# Fitting a minibinder to a biotin carrier protein

The target is the biotin carboxyl carrier protein of acetyl-CoA carboxylase from Rhodococcus, or possibly one domain of it. The site is a patch of strands and loops with both greasy and polar side chains.

Target sequence: MAASIAAAPAPAAPPAVDTTGCIEVRAQTVGAFWVAPGPGEPPFVQVGQTVEAGQQIAIVEVMKLMNPVVTPQGGEIVQICATNADLVEFDQPLFLIRPTDG

Starting binder, 92 residues: SNEKKLERLKELFLKFLDDASEEIKEEVIALVEKYVKSKRVINIFLFNLENATPEVLETSFEYSKKEDGVKSLEELKLSVVKDMIAFAKANQ

In silico complex, binder last:
């Protein structure tokens, strides 16, 4: 019964997030959004994780090119705004980051 | 003609993936601008050309080797160019 207790589905609605002082990392190309470097690999980052400027945090894949998404600033991942394996559009928000110095 | 532009684009994309010189990049962009009218699509090409570094190509090859059975970096480059041409045609 342990697995079925852990599997109780919760609504996917995230809690309200204070976005004051946050920056958005936006898609610079259309493509498939990947949160991990490969199938079965652990994610690049998770919500709540501290990241450094220039750190790769995702991939956007188009035309067989695995384009790295990097954060421009160090800070905390507040939200992952896109869903793994989904198509993202140019200029679509991908991450919300609370900068370390802000 | 559009067919001649597509053949030239294919040639230039391949040359750029082999040698990412600014000269070749500028030729590619100029021809894409003549073939595709959407500024959004042109910016997508510009971004992807800028980021088709040897590191990105190697990562892309390793993924394609596992997922698509691609057997060499040259085969990956041909596949990338095929997809670039298909993308340009879809957004003409």
């Amino acid at each position: 019964m342990a697995a079925s207790i852990a599997a109780a589905p919760a609504p996917a609605a995230p809690p309200a997030v204070d976005t004051t002082g946050c920056i958005e990392v936006r898609a610079q190309t259309v493509g498939a959004f990947w949160v991990a470097p490969g199938p079965g690999e652990p994610p690049f980052v998770q919500v709540g994780q501290t990241v450094e400027a220039g750190q790769q945090i995702a991939i956007v894949e188009v035309m067989k090119l695995m384009n790295p998404v990097v954060t421009p600033q160090g800070g905390e991942i507040v939200q992952i705004c896109a869903t793994n394996a989904d198509l993202v559009e140019f200029d679509q928000p991908l991450f919300l980051i609370r900068p370390t110095d802000g | 003609s559009n067919e001649k532009k597509l053949e030239r684009l294919k040639e230039l994309f391949l040359k750029f993936l082999d040698d990412a010189s600014e000269e070749i990049k500028e030729e590619v962009i100029a021809l894409v601008e003549k073939y595709v009218k959407s500024k959004r699509v042109i910016n997508i090409f510009l971004f992807n050309l800028e980021n088709a570094t040897p590191e990105v190509l190697e990562t892309s090859f390793e993924y394609s080797k596992k997922e698509d059975g691609v057997k060499s970096l040259e085969e990956l480059k041909l596949s990338v160019v095929k997809d670039m041409i298909a993308f340009a045609k879809a957004n003409q």

Binder helix 3 lies against the target's Gln28 to Val30, Asn67 and Phe90, helix 4 follows its Lys64 to Pro68, and helix 5 covers its Met63 to Leu65. All structures and outcomes here are computed predictions, not measurements. Each step makes substitutions in the best design so far and is compared with it.

## Along the target's strand and loops

What is the effect on affinity of Thr59 to Arg, Ser60 to Asn and Phe87 to Tyr?

Prediction: affinity decreases. Ser60 hydrogen-bonds to the target backbone at Lys64 and Met66, whereas Asn keeps only the Met66 bond. Tyr87 retains the target's Met63 but loses Val30, and Arg59 only grazes the surface. The lost contacts may contribute, and the starting design stays.

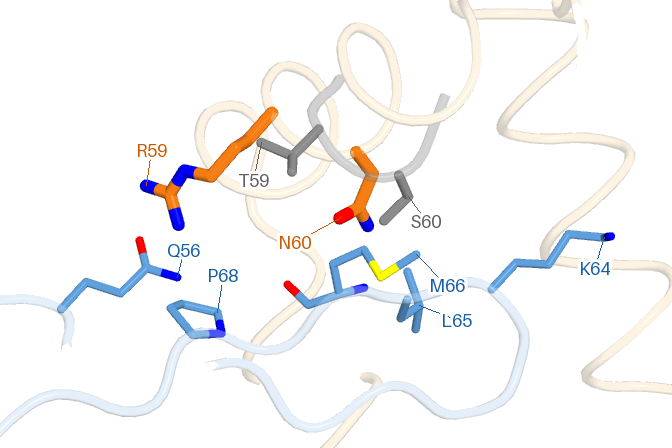
Ser60 to Asn and Thr59 to Arg near target Gln56, Lys64 to Met66 and Pro68, with old side chains gray, new ones orange and target residues blue. The close-ups each come from a single predicted structure, whose polar contacts are dashed; the description keeps to bonds found in a majority of the models.

Would Ile44 to Leu with Val56 to Ala mature affinity?

Prediction: no, it erodes sharply. Ile44 rests on the target's Thr29 and Val30, and Val56 on Pro68. Reshaping one greasy contact while shrinking another may loosen the fit, but the variant has no reliable placement to inspect.

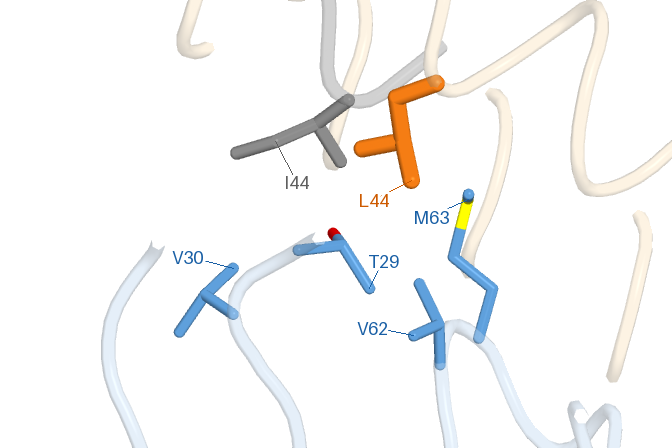
Ile44 to Leu beside target Thr29, Val30, Val62 and Met63.

Does binding rise after Val56 to Asn, Val80 to Arg and Met84 to Ile?

Prediction: no, it falls steeply, and no clear binding arrangement emerges. Val80 lies against the target's Lys64 and Leu65, where a bulky positive charge is plausibly unwelcome. The other substitutions alter side chains touching the target's Pro68 and Met63.

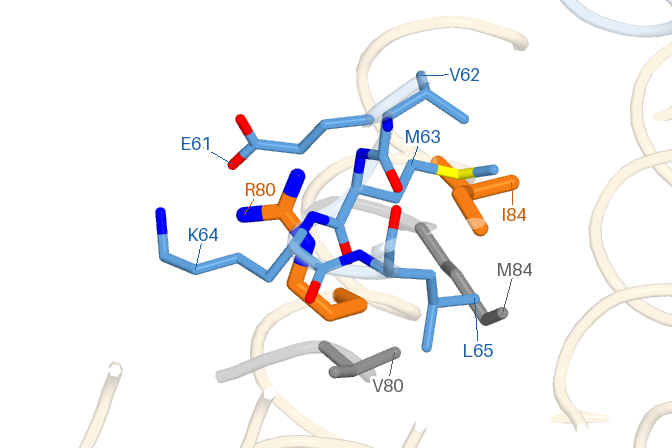
Val80 to Arg and Met84 to Ile, overlaid on the earlier pose, near target Glu61 to Leu65.

Is binding preserved, improved or reduced following Ser60 to Ala, Leu76 to Phe and Ser79 to Asp?

Prediction: greatly reduced. Ala lacks the hydroxyl that lets Ser60 bond to the target backbone, while positions 76 and 79 both border the target's Lys64. With the docking uncertain, the cause stays open.

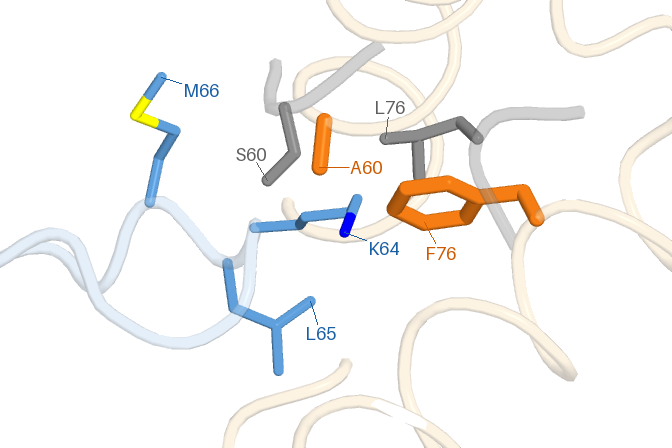
Ser60 to Ala and Leu76 to Phe beside target Lys64 to Met66.

## Around the target's Met63 and Lys64

Do Ser64 to Tyr and Met84 to Tyr hurt or help binding?

Prediction: neither. Binder Tyr64 hydrogen-bonds to the target's Glu61 and leans on Lys64, while Tyr84 keeps the Met63 contact. Binder Asn48 shifts from the target's Thr29 and Met63 toward Val62. Gains and losses may cancel, and the starting design remains.

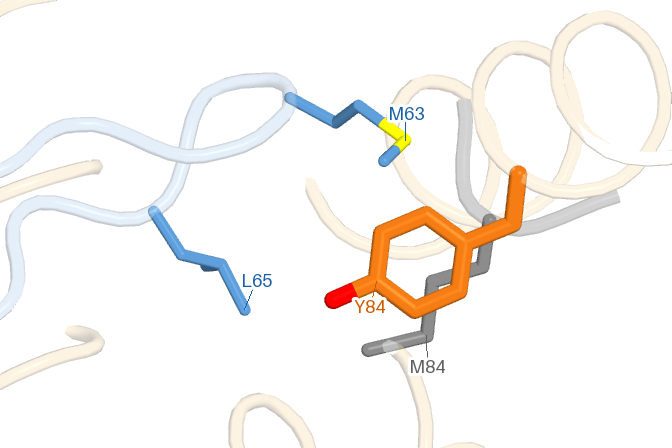
Met84 to Tyr beside target Met63 and Leu65.

In your opinion, do Ser79 to Tyr and Val80 to Tyr push affinity up or down?

Prediction: down. Both small residues sit against the target's Lys64, and Val80 also meets Leu65. Two rings may crowd this spot, though the variant's position is too uncertain to tell.

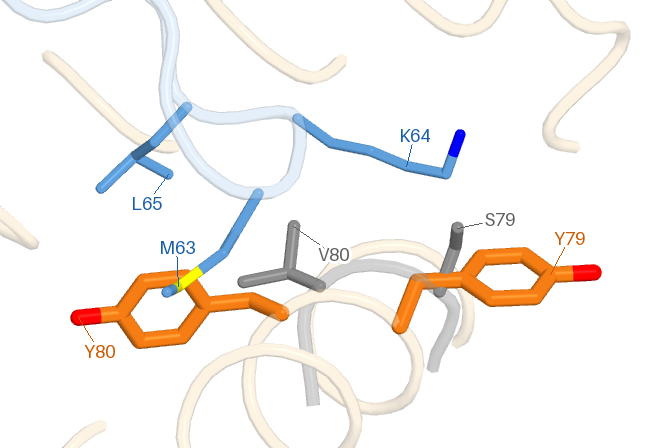
Val80 to Tyr and Ser79 to Tyr near target Met63 to Leu65.

How do Ser64 to Thr and Leu76 to Phe affect affinity?

Prediction: affinity increases, and both carry forward. Leu76 only brushes the target's Lys64, but Phe settles against it, plausibly along the lysine's hydrocarbon stem. Thr64 makes no lasting contact. Binder Tyr63 gains the target's Pro37 and Ile59, while Val56 loosens from Pro68 and Ser60 loses its Lys64 bond. Phe76 also appeared beside Ala60 and Asp79, so its company evidently matters.

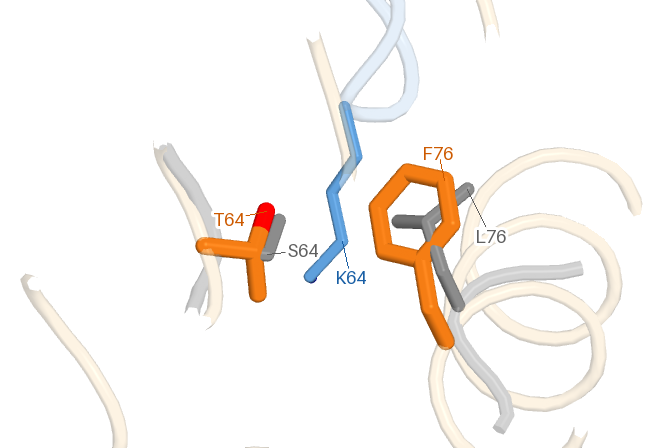
Leu76 to Phe and Ser64 to Thr around target Lys64.

## Helix 3 and its neighbours

Would Phe47 to Val with Asp83 to Pro count as affinity-maturing?

Prediction: no, affinity erodes severely, with no dependable complex. Phe47 spans the target's Gln28, Thr29 and Asn67, probably beyond valine's reach. Proline cannot form Asp83's salt bridge to the target's Lys64, and tends to disrupt helices.

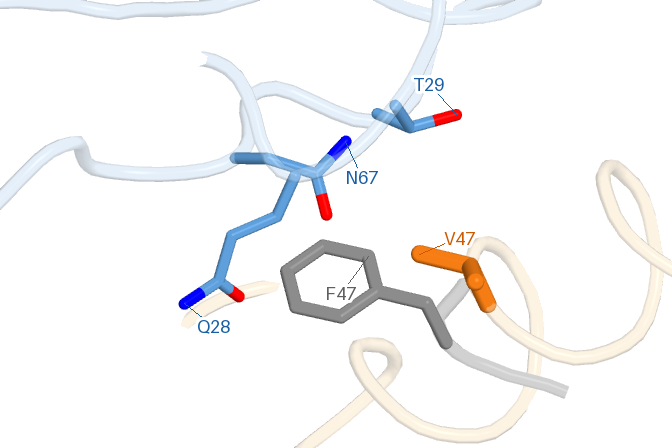
Phe47 to Val near target Gln28, Thr29 and Asn67.

Does binding rise with Asn43 to Arg, Asn48 to Val and Tyr63 to Arg?

Prediction: yes, and all three are kept. Arg43 reaches the target's Phe90, where Asn had no stable partner. Val48 trades hydrogen bonds to the target's Thr29 and Asn67 for greasy contact with Val62. Arg63 keeps the target's Met66 but gives up Pro37 and Ile59. Binder Ser60 and Phe76 also gain the target's Leu65, so better packing may outweigh the lost bonds.

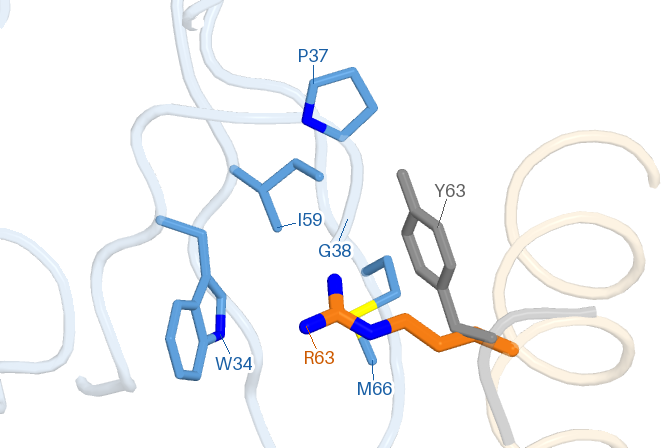
Tyr63 to Arg among target Trp34, Pro37, Gly38, Ile59 and Met66.

Do Phe47 to Leu, Val56 to Glu and Val80 to Lys preserve, improve or reduce binding?

Prediction: they reduce it drastically, leaving no trustworthy fit. The ring covering the target's Gln28, Thr29 and Asn67 disappears, and charges replace two valines near its Leu65. Burying those charges could be costly.

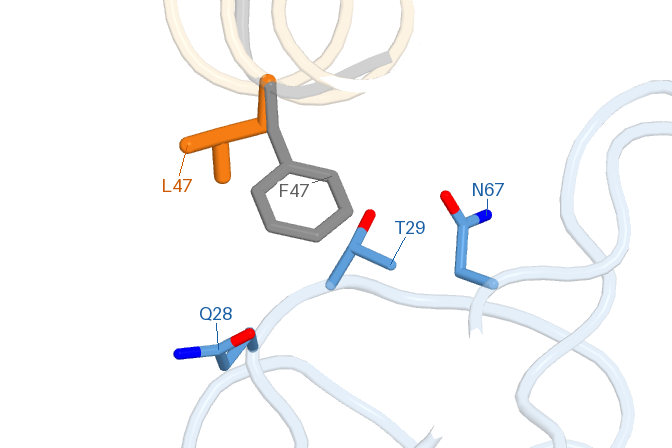
Phe47 to Leu, overlaid on the earlier pose, near target Gln28, Thr29 and Asn67.

Would you say Arg40 to Glu and Val56 to Leu hurt or help?

Prediction: they hurt. Arg40 now forms a salt bridge with the target's Glu89, which a like-charged Glu cannot. Leu56 presses more firmly on the target's Met66 and Asn67, apparently without compensating, and binder Phe45 loses the target's Met63.

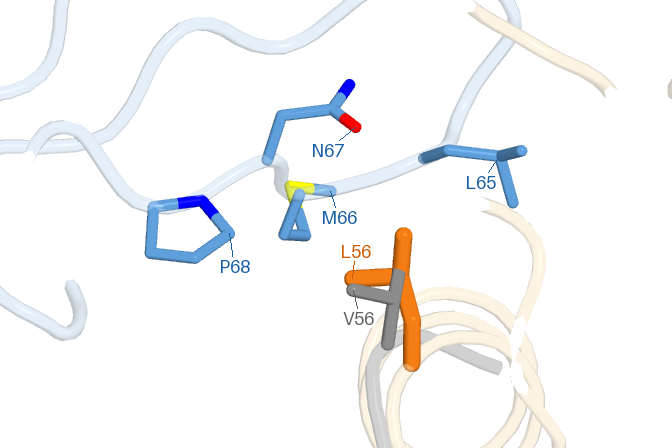
Val56 to Leu along target Leu65 to Pro68.

Which way do you expect Phe47 to Leu, Val48 to Ile and Leu57 to Phe to move affinity?

Prediction: down. Leu47 touches the target's Phe90 instead of Gln28, Thr29 and Asn67, suggesting that this patch needs the broad ring. Ile48 retains the target's Val62 and Phe57 gains Leu65, but binder Phe45 again loses Met63.

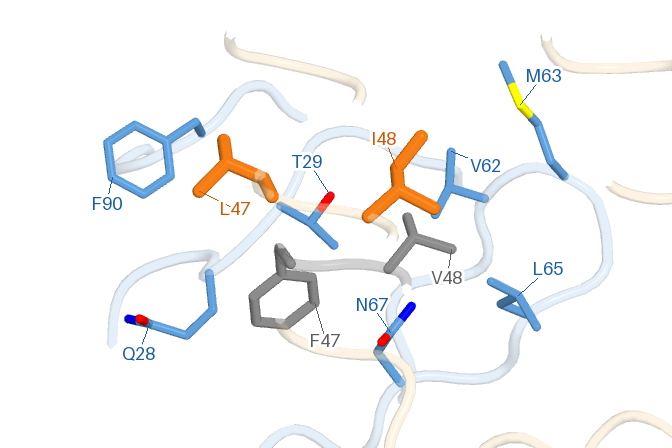
Phe47 to Leu and Val48 to Ile near target Gln28, Thr29, Val62, Met63, Leu65, Asn67 and Phe90.

What happens to affinity with Arg40 to Phe, Leu57 to Val and Ser60 to Gln?

Prediction: it decreases markedly, and the binder finds no convincing seat. Phe40 cannot pair with the target's Glu89, and Gln may be too long where Ser60 meets the Met66 backbone. Leu57 has only a glancing contact to lose.

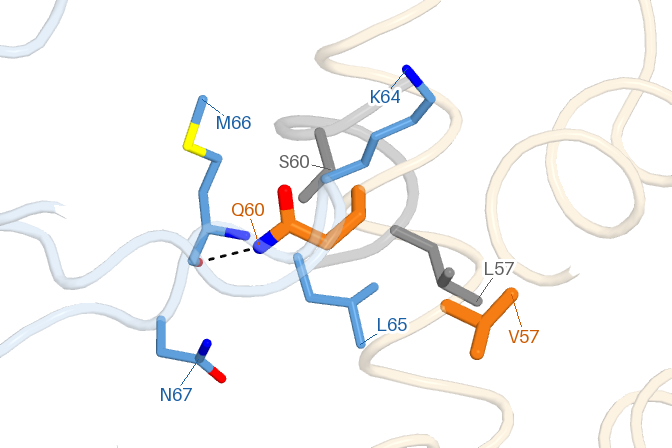
Ser60 to Gln and Leu57 to Val along target Lys64 to Asn67.

## The rim and the methionine contacts

Would Lys34 to Glu and Ser79 to Glu mature affinity?

Prediction: yes, and both join the best design so far. Glu79 lies against the target's Lys64, replacing serine's hydrogen bond; the opposite charges may help, though no salt bridge appears. Glu34 stays off the interface. Elsewhere, binder Arg43 gains a salt bridge to the target's Asp91, Ile44 reaches Phe90, and Val48 reaches Met63.

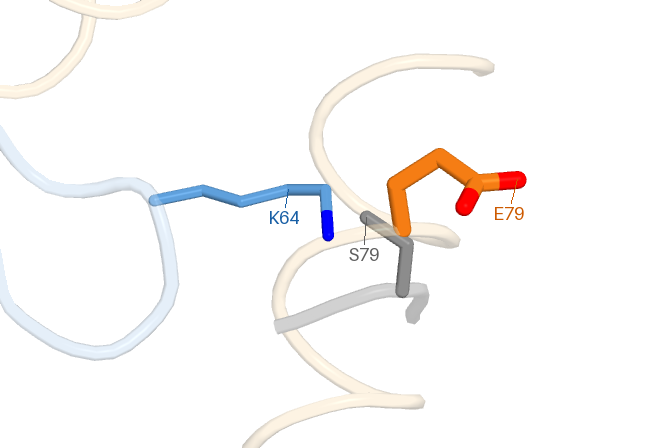
Ser79 to Glu beside target Lys64.

Is there a rise in binding after Lys4 to Glu, Arg63 to His and Glu67 to Thr?

Prediction: no, it falls. Arg63 now lies across the target's Trp34 and Met66, while His scarcely reaches Met66. Thr67 loses Glu's contact with the target's Pro39, and position 4 touches nothing. The shorter side chains seem to leave this edge uncovered.

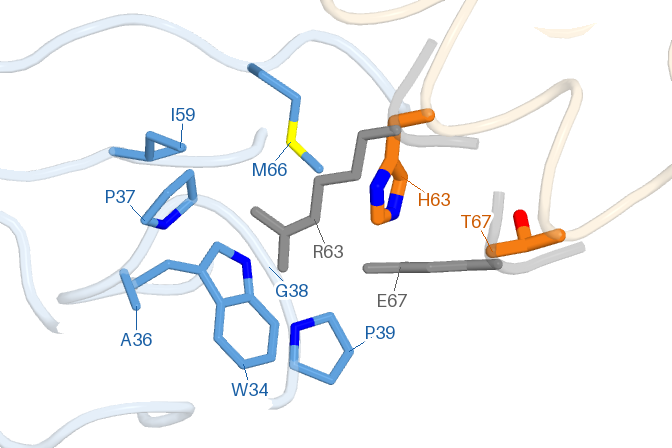
Arg63 to His and Glu67 to Thr near target Trp34, Ala36 to Pro39, Ile59 and Met66.

Is binding preserved, improved or reduced by Val48 to Leu and Arg63 to Ile?

Prediction: reduced. Leu48 keeps the target's Val62 and Met63, but Ile63 holds only Met66, losing Trp34. Binder Arg43 also loses its salt bridge and Ile44 leaves the target's Phe90, hinting that helix 3 shifts.

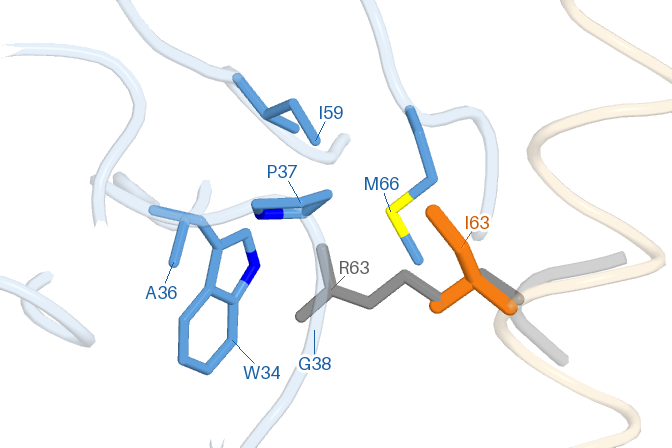
Arg63 to Ile near target Trp34, Ala36 to Gly38, Ile59 and Met66.

Do Ile44 to Leu and Glu79 to Arg help or hurt binding?

Prediction: they hurt. Leu44 keeps the target's Val30 but swaps Phe90 for Val62 and Met63, and binder Arg43 loses both Phe90 and Asp91. Arg79 still touches the target's Lys64, where like charges may repel.

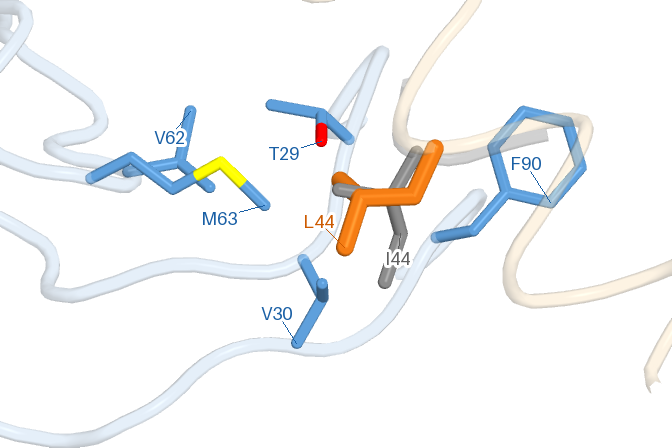
Ile44 to Leu among target Thr29, Val30, Val62, Met63 and Phe90.

What is your view: do Thr64 to Ser and Phe87 to Met push affinity up or down?

Prediction: up, and both are kept. Met87 touches the target's Met63 just as Phe did, and the restored Ser64 makes no lasting contact. Flexible methionine may fit more comfortably, but the contacts do not explain the gain.

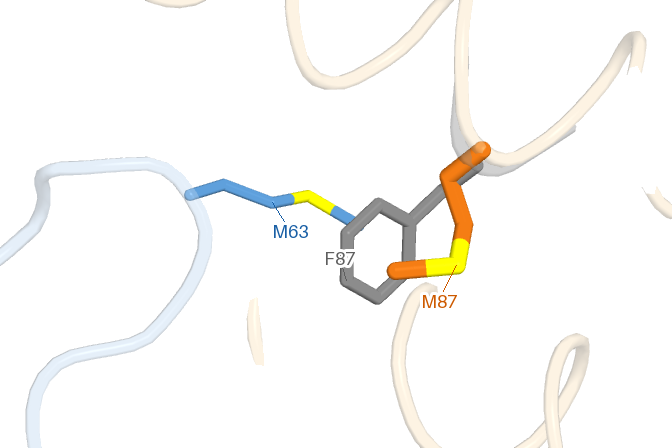
Phe87 to Met beside target Met63.

## The assembled interface

That step gives the best design overall, predicted to bind far better than the start, with a confidently modelled interface. It carries Glu34, Arg43, Val48, Arg63, Phe76, Glu79 and Met87.

Final binder: SNEKKLERLKELFLKFLDDASEEIKEEVIALVEEYVKSKRVIRIFLFVLENATPEVLETSFERSKKEDGVKSLEEFKLEVVKDMIAMAKANQ

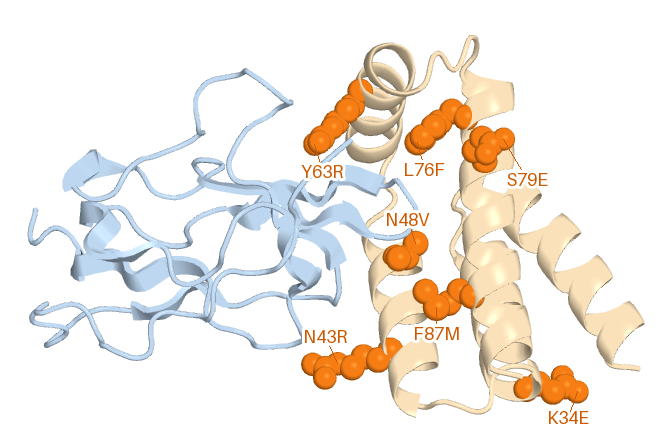
The final complex, target pale blue and binder pale orange, with side chains that differ from the start as orange spheres.

Substitutions always come in groups here, so lessons about single positions are inferences. The predictions favor hydrophobic cover for the target's Met63, supplied by binder Phe45, Val48, Met84 and Met87. For the target's Lys64 and Leu65, they favor Phe76 and compact Val80, with acidic Glu79 and Asp83 beside the lysine.

On helix 3, they favor branched Ile44 against the target's Val30 and Phe90, aromatic Phe47 over Gln28, Thr29 and Asn67, and arginines at 40 and 43 facing Glu89 and Asp91. On helix 4, they favor small Ser60 bonding to the target's Met66 backbone, with long Arg63 and Glu67 reaching its Met66 and Pro39.

The predictions argue against shrinking binder positions 47 or 63, replacing Ser60 or Val56, or removing Arg40's charge. They also disfavor leucine at 44, bulk or charge at 80, positive charge at 79, and proline at 83.